The starting design is an 83-residue minibinder whose three helices lie against a largely helical surface of its target, a BlaI/MecI/CopY family transcriptional regulator from Xanthomonadales.

Target: MLRFRDWSLGELEVAVCNSLWDAGETDVRGMHERIGVPRGIASNTIQSALERLYRKGMLHRRKVSHAFYYAPAMTRAAFAAGVLDGVASALGGGAQPLLAAFVEHAEQIDPAALDQLEALVRSARARSDHKE

Starting design: SSFESFIKKLQKKLKPLLYKELKEQEEEEEGEVDEEEEEEIKNFVNMAVNILTSFFTAAFQGDGPDAPEYKEIFQKFLIKLAQ

Predicted structure:
């Protein structure tokens, strides 16, 4: 089971990933222009963020002339799926309030699958109340 | 809107619940959690909840070409959460 830290990104790292998903691959200079300059963040701080993301496996890089160009190693959807998997694993038995909140709107997604989830939520809540 | 109000309520419920669970896991594995570790957990919780509510919004209100994929991911998340 993956530890949640494998998916943990700080605010700057999230901004870098979003920039790469939205605007495509770039080098340190391009990323600094995209998000560093507007935020008052130094170029070396941007470089460190790109290096950390690369070491975490979140980015690929290729050498173009004298610079590394970074691109996402996975889609935004794949990353989000990994994070959500980590959340589900971490919550375990404490998930009932979350499940109940989602059931309220879930009928619009897939009534058959969500009927099963509703039944599971009702069963889990009933057992919790009885402690038996 | 009522959907936006629902998202805010969901975020308010999720953040302390997820923070508590992750901090407890860290304490079991590593012992006492220091300030730096608490901040790391807080940053992950904020990121995860923002992602979760963004996907929830896209699954319910999105109409782009990726909406079916986001819906499927969200459905798998709910099923796993119920296990």
């Amino acid at each position: 089971m993956l530890r949640f830290r494998d998916w943990s990104l700080g605010e700057l790292e999230v901004a870098v990933c979003n920039s790469l998903w939205d605007a495509g691959e770039t080098d340190v200079r391009g990323m600094h222009e995209r998000i560093g300059v507007p935020r008052g963040i130094a170029s070396n701080t941007i470089q460190s963020a790109l290096e950390r993301l690369y070491r975490k496996g979140m980015l690929h890089r290729r050498k173009v002339s004298h610079a590394f160009y970074y691109a996402p190693a996975m889609t935004r959807a794949a990353f989000a799926a990994g994070v959500l998997d980590g959340v589900a694993s971490a919550l375990g038995g404490g998930a009932q309030p979350l499940l109940a909140a989602f059931v309220e709107h879930a009928e619009q997604i897939d009534p058959a699958a969500l009927d099963q989830l509703e039944a599971l939520v009702r069963s889990a809540r009933a057992r919790s109340d009885h402690k038996e | 809107s009522s959907f936006e109000s629902f998202i805010k309520k969901l975020q308010k419920k999720l953040k302390p619940l997820l923070y508590k669970e992750l901090k407890e896991q860290e304490e079991e594995e590593e012992g006492e959690v220091d300030e730096e570790e608490e901040e790391e957990i807080k940053n992950f919780v904020n990121m995860a909840v923002n992602i979760l509510t963004s996907f929830f919004t896209a699954a319910f209100q999105g109409d782009g070409p990726d909406a079916p994929e986001y819906k499927e991911i969200f459905q798998k998340f709910l099923i796993k959460l119920a296990q």

The interface is mostly nonpolar, with salt bridges to the target's Arg5 and Asp85. All structures and outcomes here are computed predictions, and real binding may differ. Each variant is made from and compared with the reference, the best design so far.

## Variant 1

What would you expect I41Y, L52E, L78R and L81I to do to binding strength?

Result: Probably weaken it greatly, and the reference stays. No reliable placement is predicted for this variant. In the reference, binder Leu52 meets target Leu84, and binder Leu78 meets target Leu99, Phe102 and Leu117. Burying charges there is a plausible cause, though no replacement is isolated.

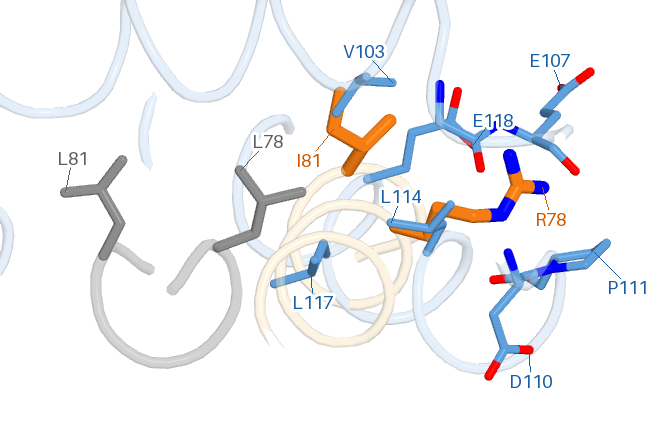
L81I and L78R overlaid on the reference pose, with old side chains gray, new ones orange and target residues, including Val103, Leu114 and Leu117, blue. In every panel, a dashed line is a polar contact in that particular model; the text counts only contacts that most of the models share.

## Variant 2

Gain, loss or no change from F6E, K13D, K80R and Q83N?

Result: A predicted gain, making this the reference. Binder Glu6 hydrogen-bonds to target His105, which phenylalanine only rested against. Binder positions 13 and 83, previously without steady contacts, now hydrogen-bond to target His105 and Arg125 respectively. Binder Arg80 preserves lysine's salt bridge to target Asp85. The new hydrogen bonds may jointly explain the gain.

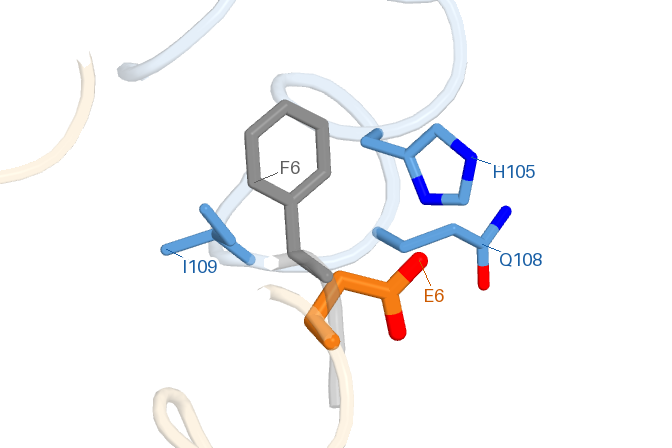
F6E beside target His105, Gln108 and Ile109, with the old binder overlaid on the new pose.

## Variant 3

Would E4F, L10Q, R80S and L81I tighten or loosen the grip on the target?

Result: Loosen it, by prediction, so none is kept. Binder Gln10 gives up leucine's contacts with target Ala101, Phe102 and His105 for a hydrogen bond to Gln96, and binder Ser80 loses the salt bridge. The pose shifts, and binder Phe4 finds a patch around target Leu114, apparently without making up the losses.

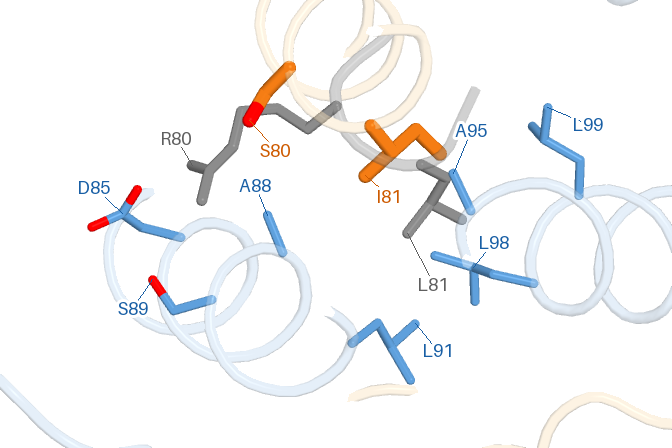
L81I and R80S near target Asp85, Ala88 and Leu99.

## Variant 4

For binding, is the L10V, E21F, L22I and E26D variant an upgrade or a downgrade?

Result: A predicted downgrade, and the reference stands. The binder's shorter Val10 no longer reaches target Ala101 or Phe102, and binder Glu6 loses target His105. These losses may outweigh binder Phe21's added contact with target Gly94. The other two replacements keep their partners.

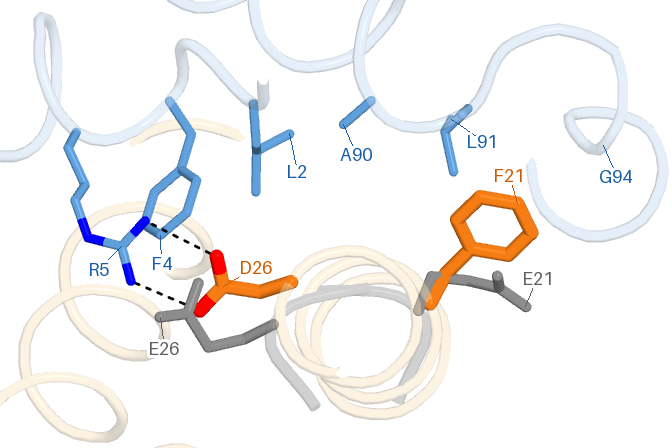
E21F and E26D near target Arg5, Leu91 and Gly94.

## Variant 5

Are L17F, L18M, E21D and I73M together favourable or unfavourable for binding?

Result: Strongly unfavourable in the prediction, and all are dropped. The variant has no dependable pose. In the reference, binder Leu17 fits against target Pro97 and Leu98, and binder Leu18 against target Val87 and Leu91. Reshaping this face may spoil the fit, but the cause is unresolved.

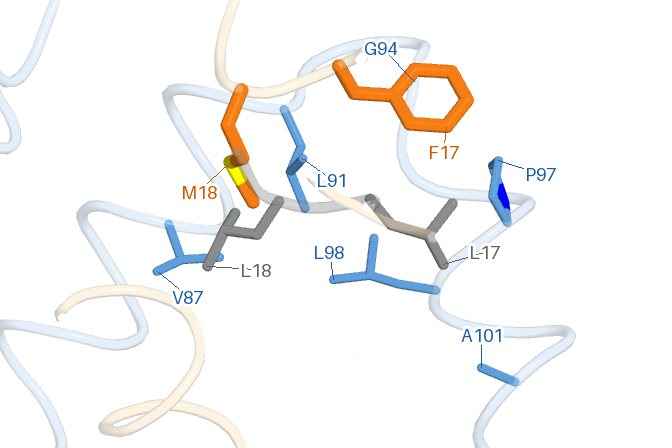
L18M and L17F overlaid on the reference pose near target Val87, Leu91, Pro97 and Leu98.

## Variant 6

What, if anything, would you expect F60L to do to binding strength?

Result: Probably strengthen it, and this becomes the reference. Binder Phe60 touches target Ala106, Ala113, Gln116 and Leu117, whereas leucine keeps only the alanines. Contacts alone do not explain the gain; perhaps a smaller nonpolar side chain fits more easily.

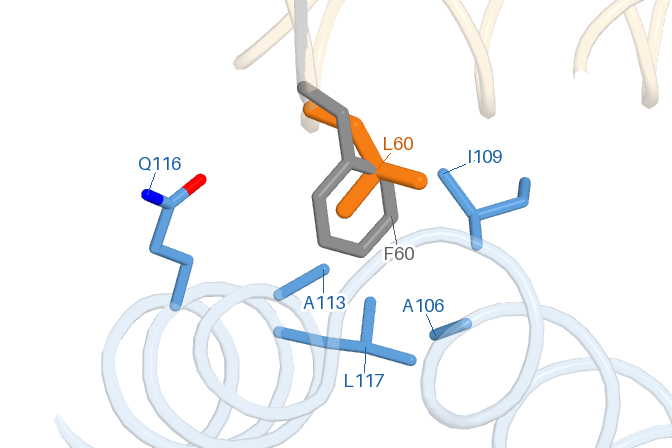
F60L among target Ala106, Ala113, Gln116 and Leu117.

## Variant 7

Gain, loss or no change from Q25L and V33L?

Result: A computed gain, and both join the reference. Binder Leu25 lies against target Ala90 as glutamine did, and may suit its methyl group better. Binder position 33, in a loop, has no lasting target contact before or after, but an indirect contribution remains possible.

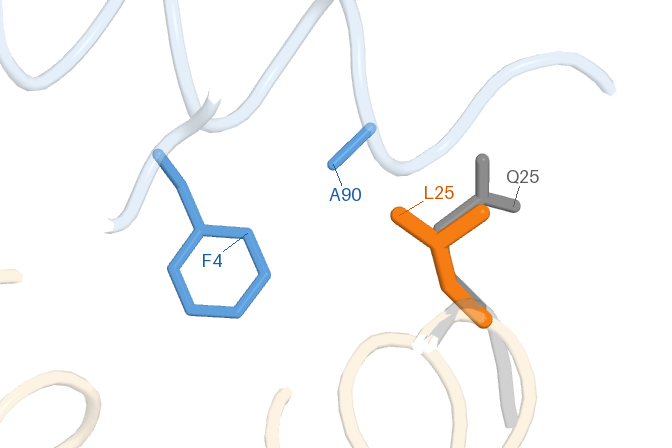
Q25L beside target Phe4 and Ala90.

## Variant 8

Would E40D and M47Q tighten or loosen the grip?

Result: Loosen it, as modelled, so neither is kept. Binder Met47 nestles among target Leu9, Val14, Phe79 and Val83. Glutamine instead hydrogen-bonds to the backbone of target Trp7 and Leu9, probably a poor exchange for that nonpolar contact. Binder position 40 has no steady partner in either design.

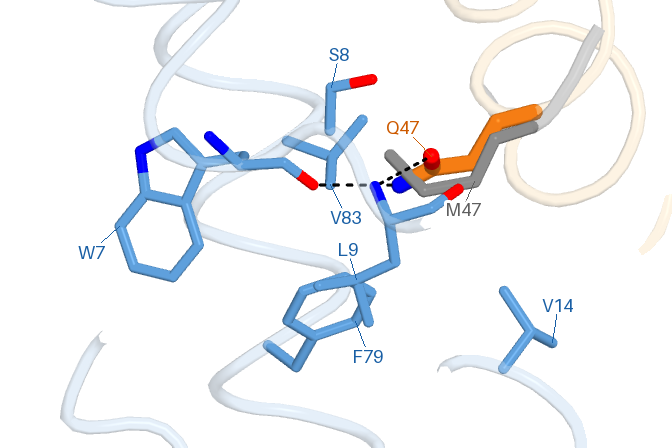
M47Q near target Trp7, Leu9, Val14 and Phe79.

## Variant 9

For binding, is the A82V variant an upgrade or a downgrade?

Result: Neither; a predicted sideways move that leaves the reference unchanged. Binder Ala82 only grazes the target, while valine settles against target Arg125. This contact near the binder's end seems to add little.

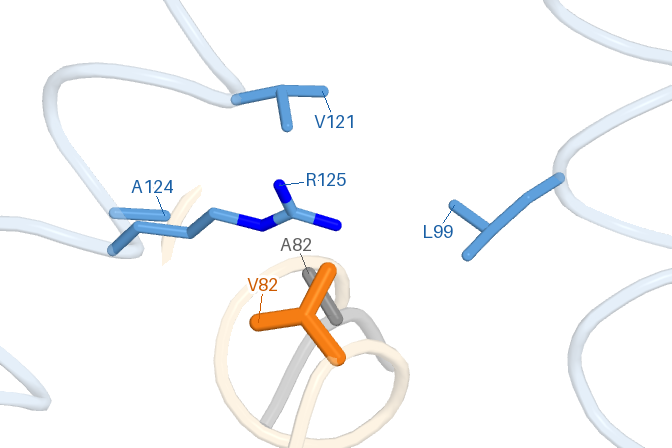
A82V near target Val121, Ala124 and Arg125.

## Variant 10

Are E40D and A59F favourable or unfavourable for binding?

Result: Neither; the prediction looks neutral, and the reference stays. Unlike alanine, binder Phe59 reaches target Gln116, Leu117 and Leu120, but binder Phe56 loses target Ile109, possibly cancelling the benefit. Binder Asp40 merely brushes target Ser8.

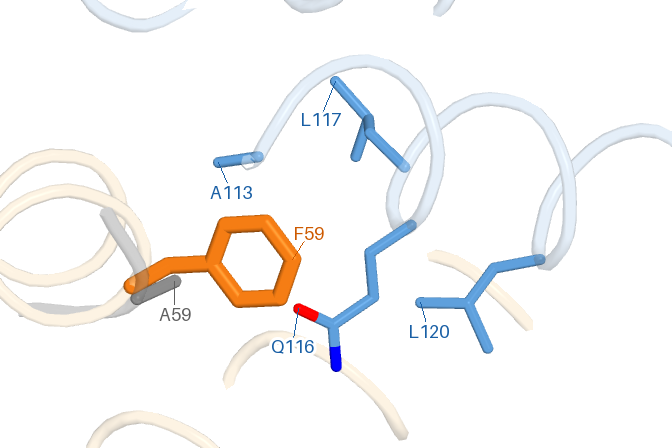
A59F beside target Gln116, Leu117 and Leu120.

## Variant 11

What would you expect E26A, F44R, L60F and L81P to do to binding strength?

Result: Probably weaken it sharply, so none carries forward. No trustworthy pose emerges, and each replacement is suspect. E26A removes a salt bridge to target Arg5, and F44R puts charge where a ring met target Phe4, Val83 and Val87. L60F reverses an earlier gain, while proline may distort the binder's third helix.

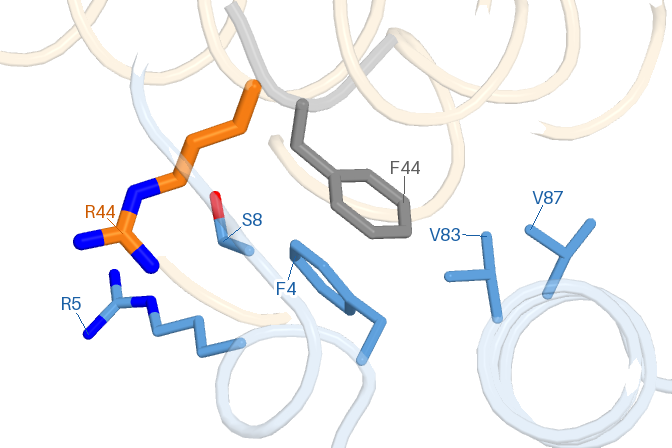
F44R overlaid on the reference pose near target Phe4, Arg5, Val83 and Val87.

## Variant 12

Gain, loss or no change from L52M and F56M?

Result: Essentially no predicted change, and the reference holds. Both binder methionines retain contact with target Phe102. Position 52 trades target Leu84 for Val87, while position 56 loses target His105 and Ile109. Staying nonpolar may be what makes the pair tolerable.

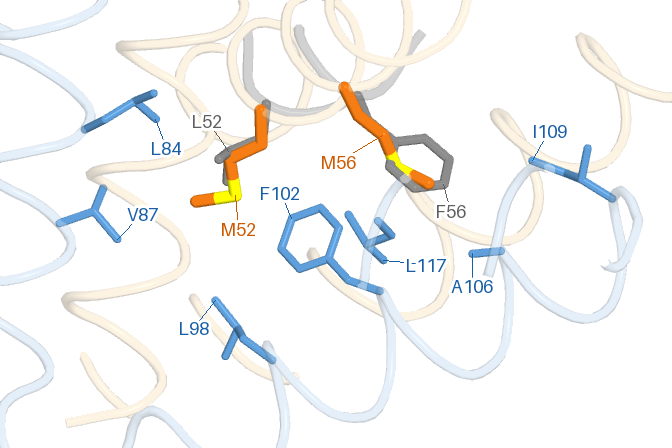
F56M and L52M around target Val87, Phe102 and Ala106.

## Variant 13

Would E29A and E69S tighten or loosen the grip?

Result: Loosen it, by prediction, and both are set aside. Binder Glu69 rests on target Ala77, which serine hardly reaches, while binder position 29 has no steady partner either way. Reduced contact or lost negative charge may matter, but the contacts explain little.

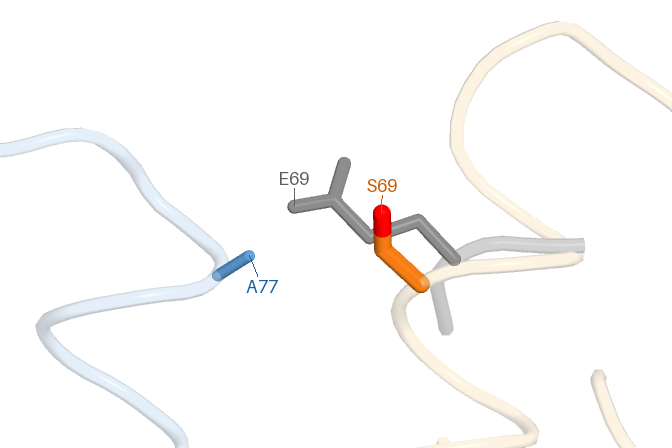
E69S beside target Ala77.

## Variant 14

For binding, is the K9R, L14Y, E21R and E30A variant an upgrade or a downgrade?

Result: A large predicted downgrade, so the reference remains. Binder Arg9 gains a hydrogen bond to target Gln108, and binder Tyr14 adds contact with target Ala101. However, E30A removes a salt bridge to target Arg5, E21R gives up target Gly94, and binder Glu6 loses its hydrogen bond to target His105. These losses may dominate.

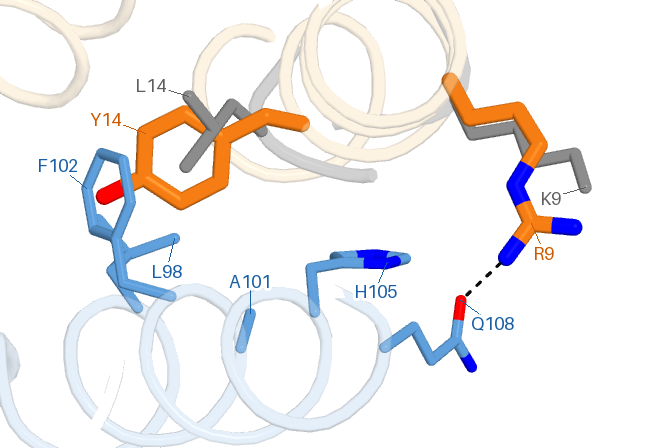
L14Y and K9R near target Leu98, Phe102 and Gln108.

## Variant 15

Is M47Q alone favourable or unfavourable for binding?

Result: Unfavourable, as computed, so methionine stays. Binder Gln47 again swaps the nonpolar pocket for hydrogen bonds to the backbone of target Trp7 and Leu9. This replacement suffices for a loss, suggesting it also drives the outcome of variant 8.

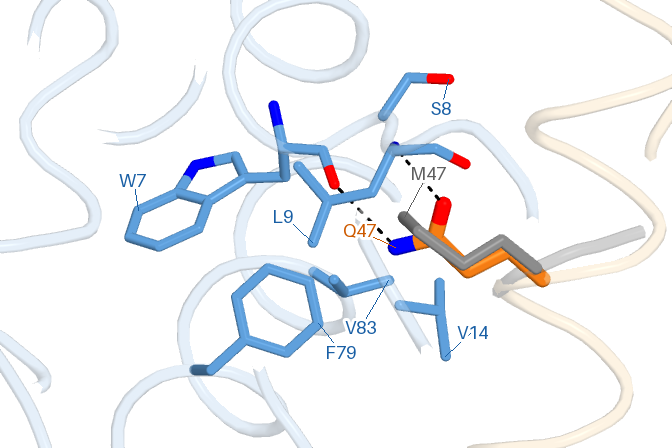
M47Q among target Trp7, Leu9, Phe79 and Val83.

## Variant 16

What, if anything, would you expect E6Y to do to binding strength?

Result: Probably weaken it greatly, so glutamate stays. Binder Tyr6 still touches target Gln108 and Ile109 but loses His105, hydrogen bond included. Binder Leu17 also parts from target Leu98. Glutamate's link to the histidine may help seat the first helix.

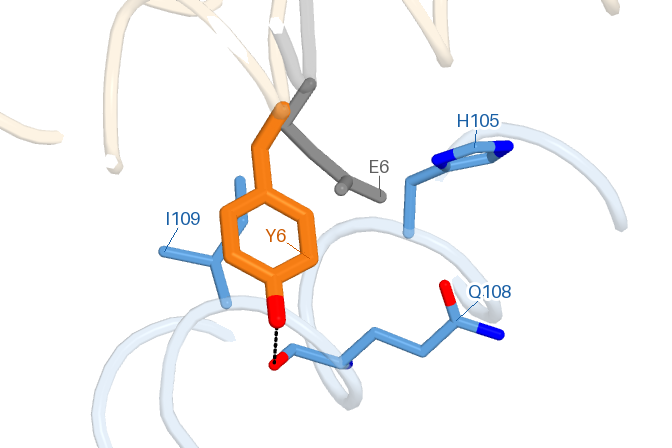
E6Y beside target His105, Gln108 and Ile109.

## The final design

The best design carries F6E, K13D, Q25L, V33L, F60L, K80R and Q83N. It is predicted to bind far better than the start, with a confidently modelled interface.

Final design: SSFESEIKKLQKDLKPLLYKELKELEEEEEGELDEEEEEEIKNFVNMAVNILTSFFTAALQGDGPDAPEYKEIFQKFLIRLAN

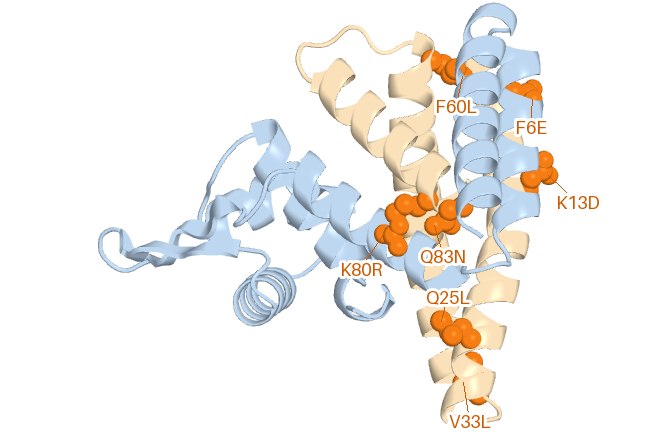
The final complex, with the target pale blue, the binder pale orange and side chains that differ from the start as orange spheres.

## What this target wants

The predictions favour a broad nonpolar core. The binder's Leu10, Leu14, Leu52, Phe56 and Leu78 gather around target Phe102, its Leu17 and Leu18 cover target Leu98 and Leu91, and its Phe44 and Met47 meet the patch around target Val83. Single replacements support methionine over glutamine at binder position 47 and leucine over phenylalanine at 60. Methionines are tolerated together at 52 and 56, and leucines at 25 and 33 help as a pair.

Around that core, the predictions favour matched polar partners: binder Glu6 and Asp13 for target His105, binder Glu26 and Glu30 for target Arg5, and binder Arg80 for target Asp85. Of these, only Glu6 is tested alone, and tyrosine there is strongly disfavoured.

Grouped replacements suggest avoiding charges in the core, shorter or polar side chains at binder position 10, proline in a helix and the loss of salt bridges. Extra contact alone, as at binder positions 59 and 82, does not ensure stronger predicted binding.